The target is a DUF1474 family protein from Staphylococcus.

Target sequence: MNWEVKNLFNDLEVLKQKYDSLLNTHAWFGDEMFKYEDRPANKSDFMSYAYAYHEARIHHEQTSDLMHYYLTDLERIIKKFYEIEKASSDMNSLPTKSDNA

Starting minibinder sequence: MSEADDALKRVLRRVEASMRLRVEKFRQEPGEEGAAEALERIQNFAKNLLQMAQALVDPLGRRGSPEVAEEIREAIEEAFEEAIQELEDIAA

Modelled complex:
Amino acid sequence: MNWEVKNLFNDLEVLKQKYDSLLNTHAWFGDEMFKYEDRPANKSDFMSYAYAYHEARIHHEQTSDLMHYYLTDLERIIKKFYEIEKASSDMNSLPTKSDNA
Amino acid sequence: MSEADDALKRVLRRVEASMRLRVEKFRQEPGEEGAAEALERIQNFAKNLLQMAQALVDPLGRRGSPEVAEEIREAIEEAFEEAIQELEDIAA
């Protein structure tokens, strides 16, 4: 029981690290792709926008996919916490002063 | 089969497309001042894209074919290495 709960908290810590990495990569992408340009002045400026749009779309798609799978992993972890709580409740048929029993 | 296998192939295509765009952008404007710094920023961008793509391969490989996942992982690494070599050649 306590061992399983500790493993799940470790899973959460790993998942948080994955979100931290994703956020850092996304922030770095923003700095790289969205350089300040108030107005395009020529055809070359417009071509730069076209390249930036395509790269931004690819990055958005990859970020969206990672957020999806990390959310799925979070849902799995939460489900396991509920399963542990249910198993503990089934074993503790008597009232207790502590939820930790 | 094969939504996961199709998604793996899409991850590879996105890496290849992004690497191609990055190389093309650098080839057109290799830079005059700070070319080494510009190259480093581009290489770091490509490395971050690679890491995101590789992070997707693990969950998709579990849902799909392990053989496809391994082929895609290798192809992603090859595309990254080829792009980095091209960028270095342009900067030389």

All structures and binding outcomes described here were predicted by computer, and none was measured.

The first trial made the binder mutations Glu24Ala in helix 1 and Met52Tyr in helix 2. Neither original residue had known partners, because the starting design could not be placed reliably on the target. Predicted affinity fell and the placement stayed uncertain, so the starting design remained the running best.

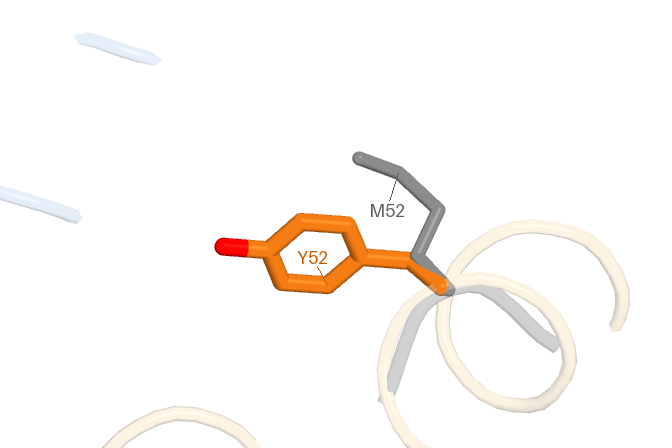
Met52Tyr, with the old binder overlaid on the new pose and no target residue near enough to draw; close-ups show old side chains in gray, new ones in orange and target residues in blue. The close-ups each come from a single predicted structure, whose polar contacts are dashed; the description keeps to bonds found in a majority of the models.

Trial 2 combined Leu21Met in helix 1 with Leu60Phe in helix 2, replacing leucines whose contacts were likewise unknown. The result was a predicted loss, with no trustworthy interface to explain it.

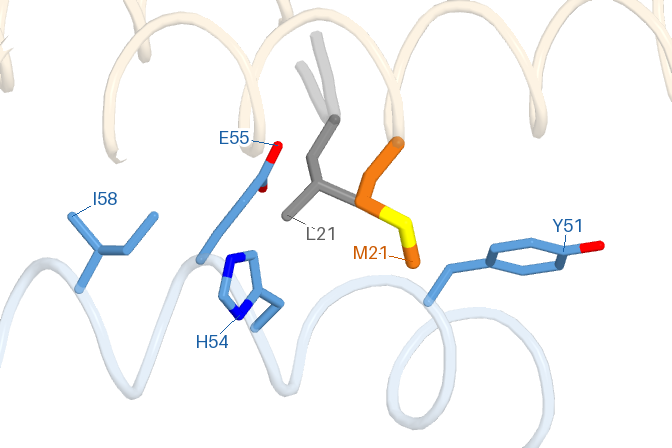
Leu21Met with target Tyr51, His54, Glu55 and Ile58.

Ala17Leu, Asn48Glu and Leu60Ile followed in trial 3, again across both helices. Predicted affinity dropped, and the added bulk and charge left the binder's position unresolved.

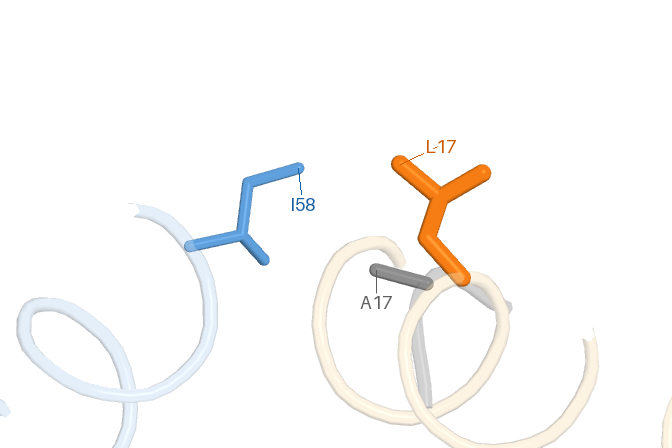
Ala17Leu with target Ile58, the old binder overlaid on the new pose.

Trial 4 reversed a charge with Arg14Glu and introduced others with Leu21Lys and Leu56Glu. It brought a predicted loss and no settled pose. Giving up leucines may have removed useful nonpolar surface.

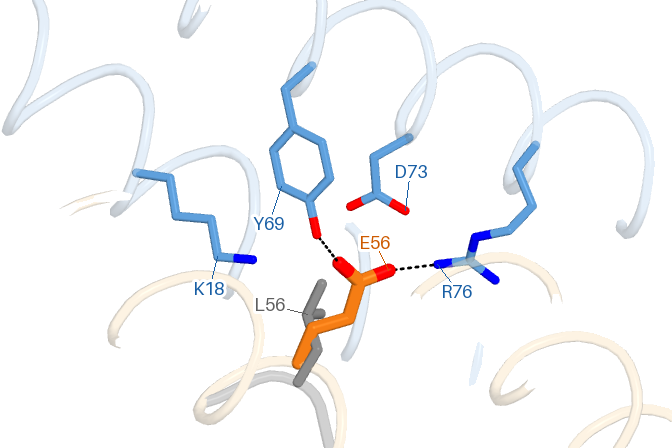
Leu56Glu with target Lys18, Tyr69, Asp73 and Arg76, the old binder overlaid on the new pose.

In trial 5, Arg14Ile and Met52Leu put branched hydrocarbons in place of long, flexible side chains. Predicted affinity fell, for reasons the uncertain model could not reveal.

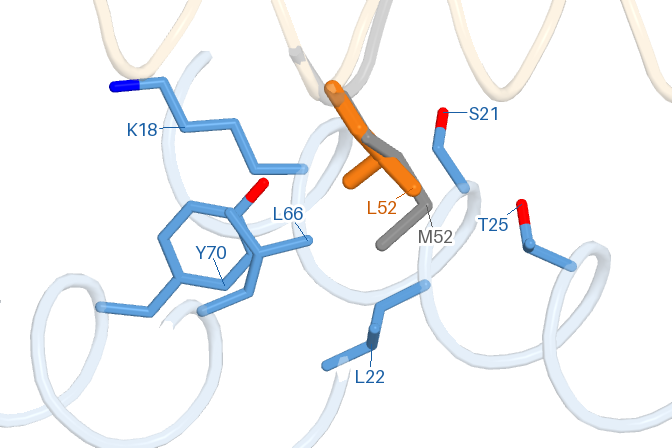
Met52Leu with target Lys18, Ser21, Leu22, Thr25, Leu66 and Tyr70, the old binder overlaid on the new pose.

Trial 6 joined Arg22Leu in helix 1 to Phe45Leu and Ala53Gly in helix 2. This was a predicted loss, still without dependable contacts. Glycine tends to weaken helices, though its share of the effect was unknown.

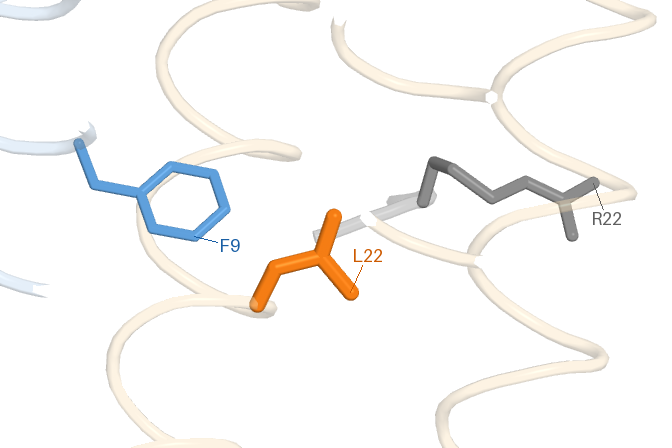
Arg22Leu with target Phe9, the old binder overlaid on the new pose.

Ala7Arg and Lys25Arg, in trial 7, placed arginines along helix 1 of the starting design. Predicted affinity declined, and no convincing binding mode emerged.

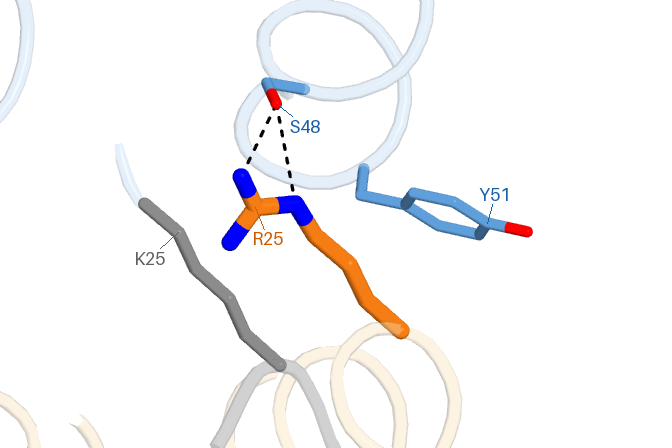
Lys25Arg with target Ser48 and Tyr51.

Trial 8 made Asn44Arg and Met52Asn, both at helix 2 positions with no established partners. Predicted affinity rose, and this became the running best, now with a defined pose. Binder Asn52 hydrogen-bonded to target Thr25 and Gln62 and lay against target Leu66, while binder Arg44 made no consistent contact. A short amide probably suited this partly polar site better than the methionine, tyrosine or leucine seen earlier, although neither mutation was tested alone.

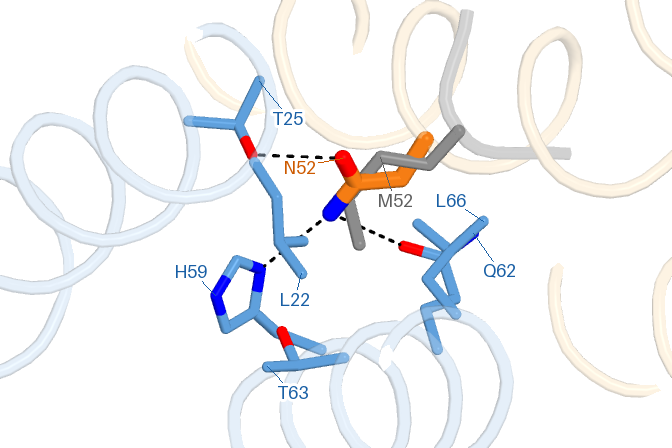
Met52Asn with target Leu22, Thr25, His59, Gln62, Thr63 and Leu66.

Trial 9 tested Arg41Met and Ala55Met in helix 2, where the arginine grazed target Glu32 and the alanine rested on target Leu66. A predicted loss followed, and the pose became uncertain again. Methionine may have been too large for a spot where alanine already reached the target.

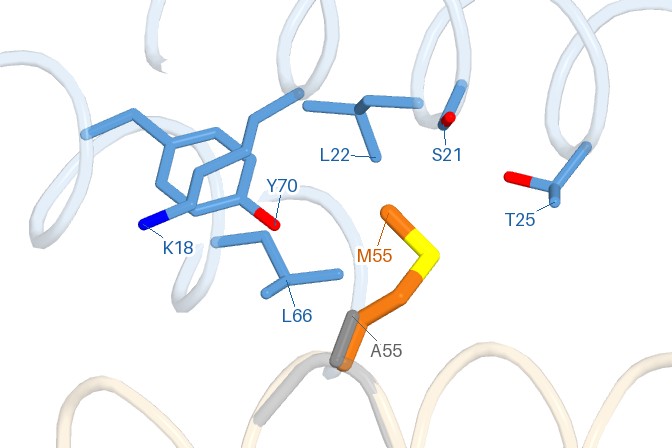
Ala55Met with target Lys18, Ser21, Leu22, Thr25, Leu66 and Tyr70.

Trial 10 paired Val15Ala, at a position with no regular target contact, with Leu49Ile, whose leucine shared a backbone hydrogen bond with target Gln62. Predicted affinity was essentially unchanged, and the running best stood. Binder Ala15 stayed out of the interface and Ile49 only brushed target Gln62, so the isomer apparently offered nothing extra.

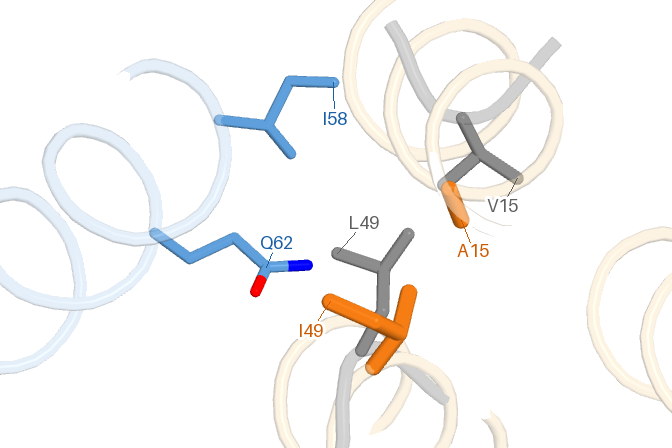
Leu49Ile and Val15Ala with target Ile58 and Gln62.

Trial 11 made Ser18Ala, Lys25Arg and Pro59Ala. The serine lightly touched target Glu55 and Ile58, the lysine lay along target Ser48 and Tyr51, and the proline met target Tyr69. Together they gave a predicted gain and were carried forward. Binder Arg25 stayed on target Tyr51 and formed a salt bridge with target Glu55, and binder Gln51 gained a hydrogen bond to target Ser21. The alanines kept their predecessors' contacts and may have steadied the helices. Lys25Arg had been part of the predicted loss in trial 7, so any benefit probably depended on the accompanying residues.

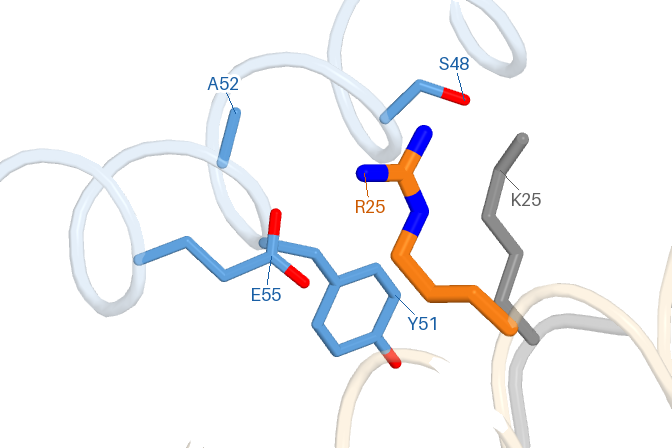
Lys25Arg with target Ser48, Tyr51, Ala52 and Glu55, the old binder overlaid on the new pose.

Arg22Tyr and Asn48Ala made up trial 12. The arginine had a salt bridge to target Glu55; the asparagine touched target Thr25 and Trp28 and hydrogen-bonded to the target's Thr25 backbone and His59. Predicted affinity fell. Binder Tyr22 now met target Trp28, Ala48 sat by target Ser21 and Asn24, and Leu21 left target His54. The changed partners suggested that the binder had slipped, perhaps because alanine filled too little space.

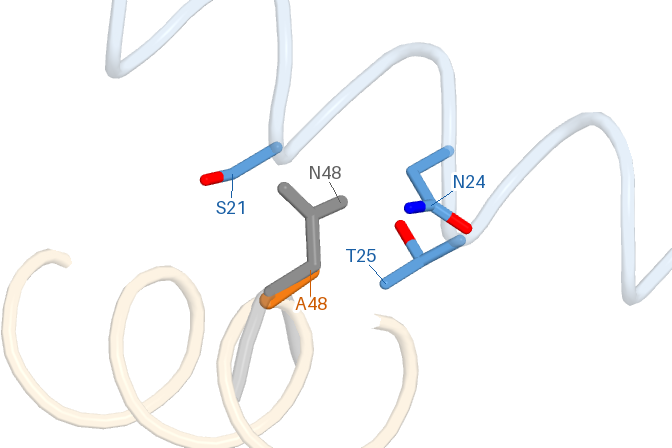
Asn48Ala with target Ser21, Asn24 and Thr25, the old binder overlaid on the new pose.

Trial 13 replaced the same asparagine through Asn48Tyr and added Leu56Pro, whose leucine nestled among target Gln62, Asp65, Leu66 and Tyr69. The predicted loss was large, and the binder could no longer be placed reliably. Proline likely disrupted helix 2 while removing a well-seated leucine, and the tyrosine may have added crowding.

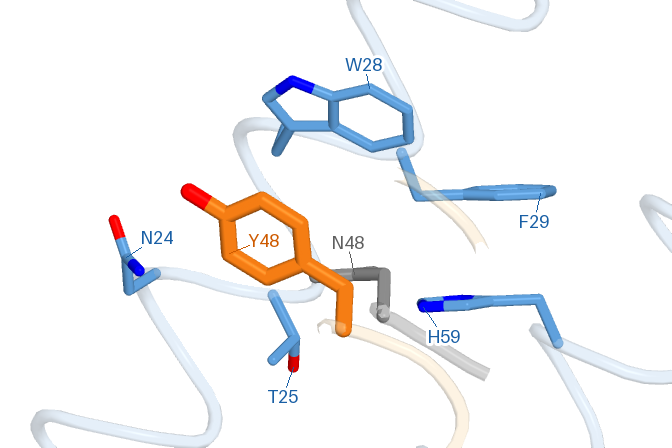
Asn48Tyr with target Asn24, Thr25, Trp28, Phe29 and His59, the variant overlaid on the earlier design's pose.

In trial 14, Phe45Leu and Leu49Phe moved an aromatic ring one turn along helix 2. The phenylalanine had contacted target Phe29, Glu32 and Glu55, and the leucine had its backbone hydrogen bond with target Gln62. Predicted affinity rose, making this the running best. Binder Leu45 retained target Phe29 and Glu32, while Phe49 kept the hydrogen bond and pressed against target Ile58 and Gln62. Binder Leu21 and Glu24 also reached target Tyr51, though Asn48 lost its bond to the target's Thr25 backbone. The ring seemed to fill space that leucine and isoleucine had left open, with the smaller Leu45 possibly making room.

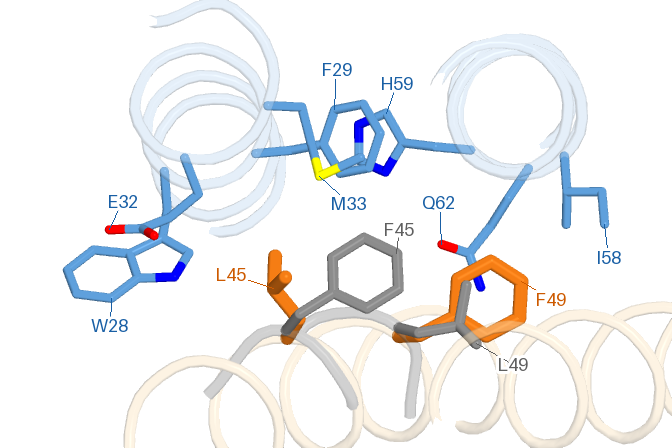
Phe45Leu and Leu49Phe with target Trp28, Phe29, Glu32, Met33, Ile58, His59 and Gln62.

Trial 15 tried Gln28Leu and Asn52Arg. The glutamine lay against target Tyr51 and hydrogen-bonded to it, and the asparagine linked target Thr25 and Gln62 beside Leu66. The pair produced a predicted loss. Binder Leu28 kept the contact without the bond, while Arg52 added hydrogen bonds to target His59 and Thr63 but left Leu66. Confining a long, charged side chain may have cost more than those bonds returned.

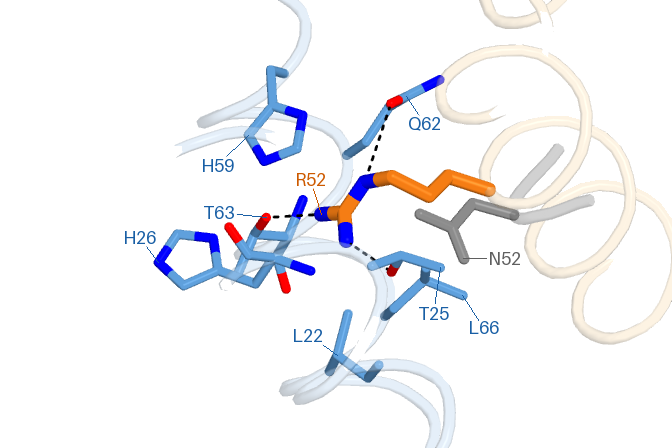
Asn52Arg with target Leu22, Thr25, His26, His59, Gln62, Thr63 and Leu66.

Phe49Tyr and Ala53Asp came in trial 16, changing the ring that sat on target Ile58 and Gln62 and an alanine that skimmed the same glutamine. Predicted affinity fell sharply. Binder Tyr49 left target Ile58 for Thr25, Trp28 and His59, hydrogen-bonding to the histidine, and binder Asp53 bonded to target Gln62. The salt bridge from binder Arg25 to target Glu55 disappeared. Accommodating the new polar groups probably stripped them of water and disturbed the fit.

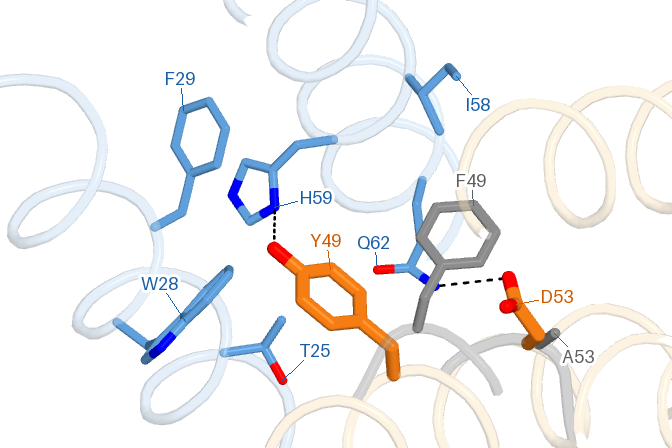
Phe49Tyr and Ala53Asp with target Thr25, Trp28, Phe29, Ile58, His59 and Gln62.

Trial 17 combined Arg22Leu with Asn48Ile. The arginine was paired with target Glu55, and the asparagine by now simply leaned on target Thr25. This was a predicted gain, and both mutations were kept. Binder Ile48 fitted against target Thr25, Trp28 and Phe29, and Leu22 stayed beside target Glu55. Binder Arg44 gained a salt bridge to target Glu32, while Gln28 lost its hydrogen bond to target Tyr51. A medium-sized hydrocarbon plausibly matched the aromatic patch better than the glutamate, alanine or tyrosine tried at 48. Arg22Leu, like Phe45Leu, had featured in the predicted loss of trial 6, again suggesting that context mattered.

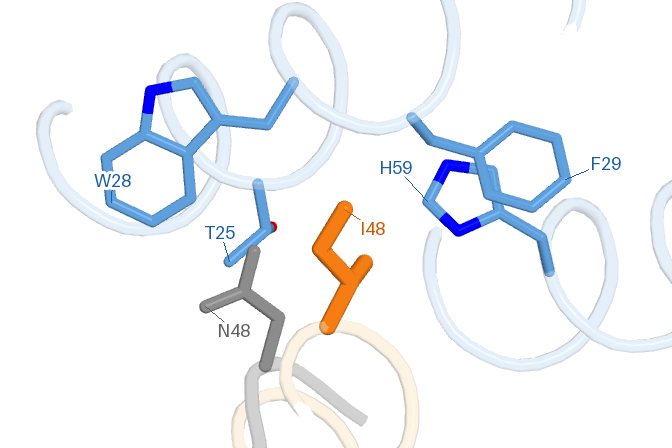
Asn48Ile with target Thr25, Trp28, Phe29 and His59.

Trial 18 made Ala7Arg, Gln28Leu and Glu40Arg. The alanine just reached target Tyr69, the glutamine rested on target Tyr51, and the glutamate had no lasting partner. Predicted affinity held about level, so none was kept. The new arginines engaged the target no more than their predecessors. Binder Leu28 added target Met47, but Ile48 and Gln51 lost target Thr25, perhaps offsetting it.

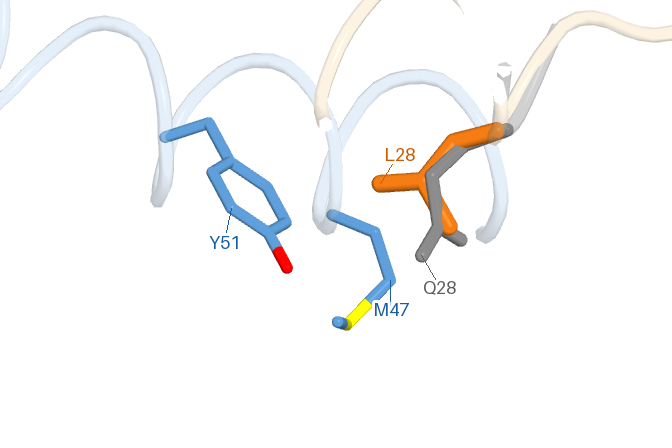
Gln28Leu with target Met47 and Tyr51.

Trial 19 again replaced the glutamine beside target Tyr51 through Gln28Leu, now with Ile42Phe at a helix 2 position outside the interface. There was no appreciable change in predicted affinity. Binder Leu28 once more touched target Met47 and Tyr51, and Phe42 found no steady partner. The extra contact, probably at the rim, seemed worth little.

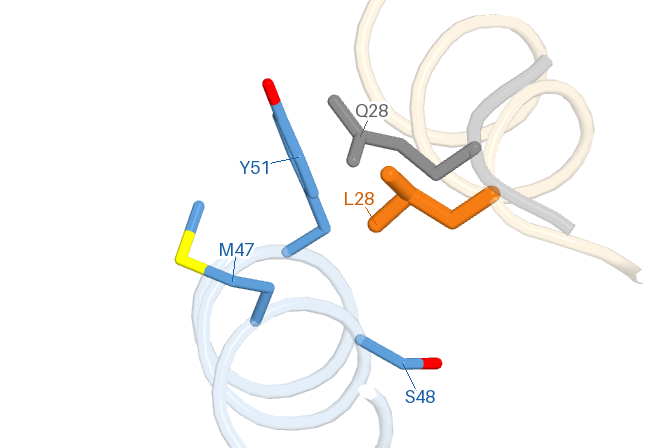
Gln28Leu with target Met47, Ser48 and Tyr51.

The design from trial 17 was the overall best, with a confidently modelled interface and a large predicted gain over the start. It carried Ser18Ala, Arg22Leu, Lys25Arg, Asn44Arg, Phe45Leu, Asn48Ile, Leu49Phe, Met52Asn and Pro59Ala.

Final sequence: MSEADDALKRVLRRVEAAMRLLVERFRQEPGEEGAAEALERIQRLAKIFLQNAQALVDALGRRGSPEVAEEIREAIEEAFEEAIQELEDIAA

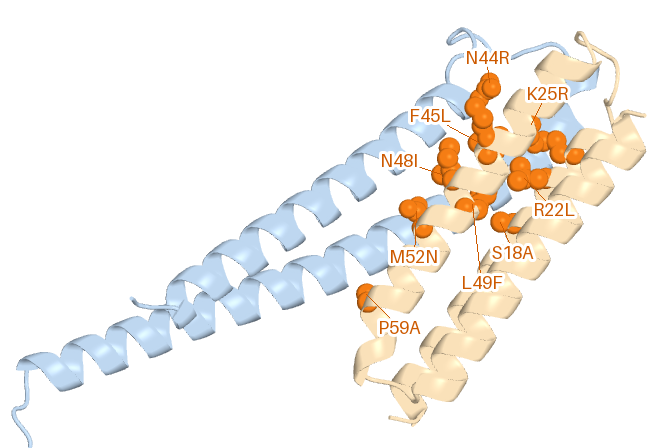
The final complex, with the target in pale blue, the binder in pale orange and side chains that differ from the start as orange spheres.

The predictions favored two binder helices lying along the target's helical surface. On helix 2, they preferred medium-sized hydrophobic residues at 45 and 48 against the target patch around Trp28 and Phe29, phenylalanine at 49 against target Ile58 and His59, and a short amide at 52 bonding to target Thr25 and Gln62. Binder Ala55 and Leu56 covered target Leu66, with Leu56, Ala59 and Leu60 meeting target Tyr69. On helix 1, Ala18, Leu21 and Leu22 supplied nonpolar surface along target Tyr51, His54, Glu55 and Ile58. Arginines answered the target's acids: binder Arg14 paired with Glu61 and Asp65, Arg25 with Glu55, Arg44 with Glu32, and Arg62 with Asp73.

Because mutations came in groups, the warnings were also inferences. The predictions disfavored proline within helix 2 at 56, longer or bulkier residues at 52 and 55, very small or very large ones at 48, and added polar groups at 49 and 53. Throughout, a close fit appeared to count for more than additional hydrogen bonds.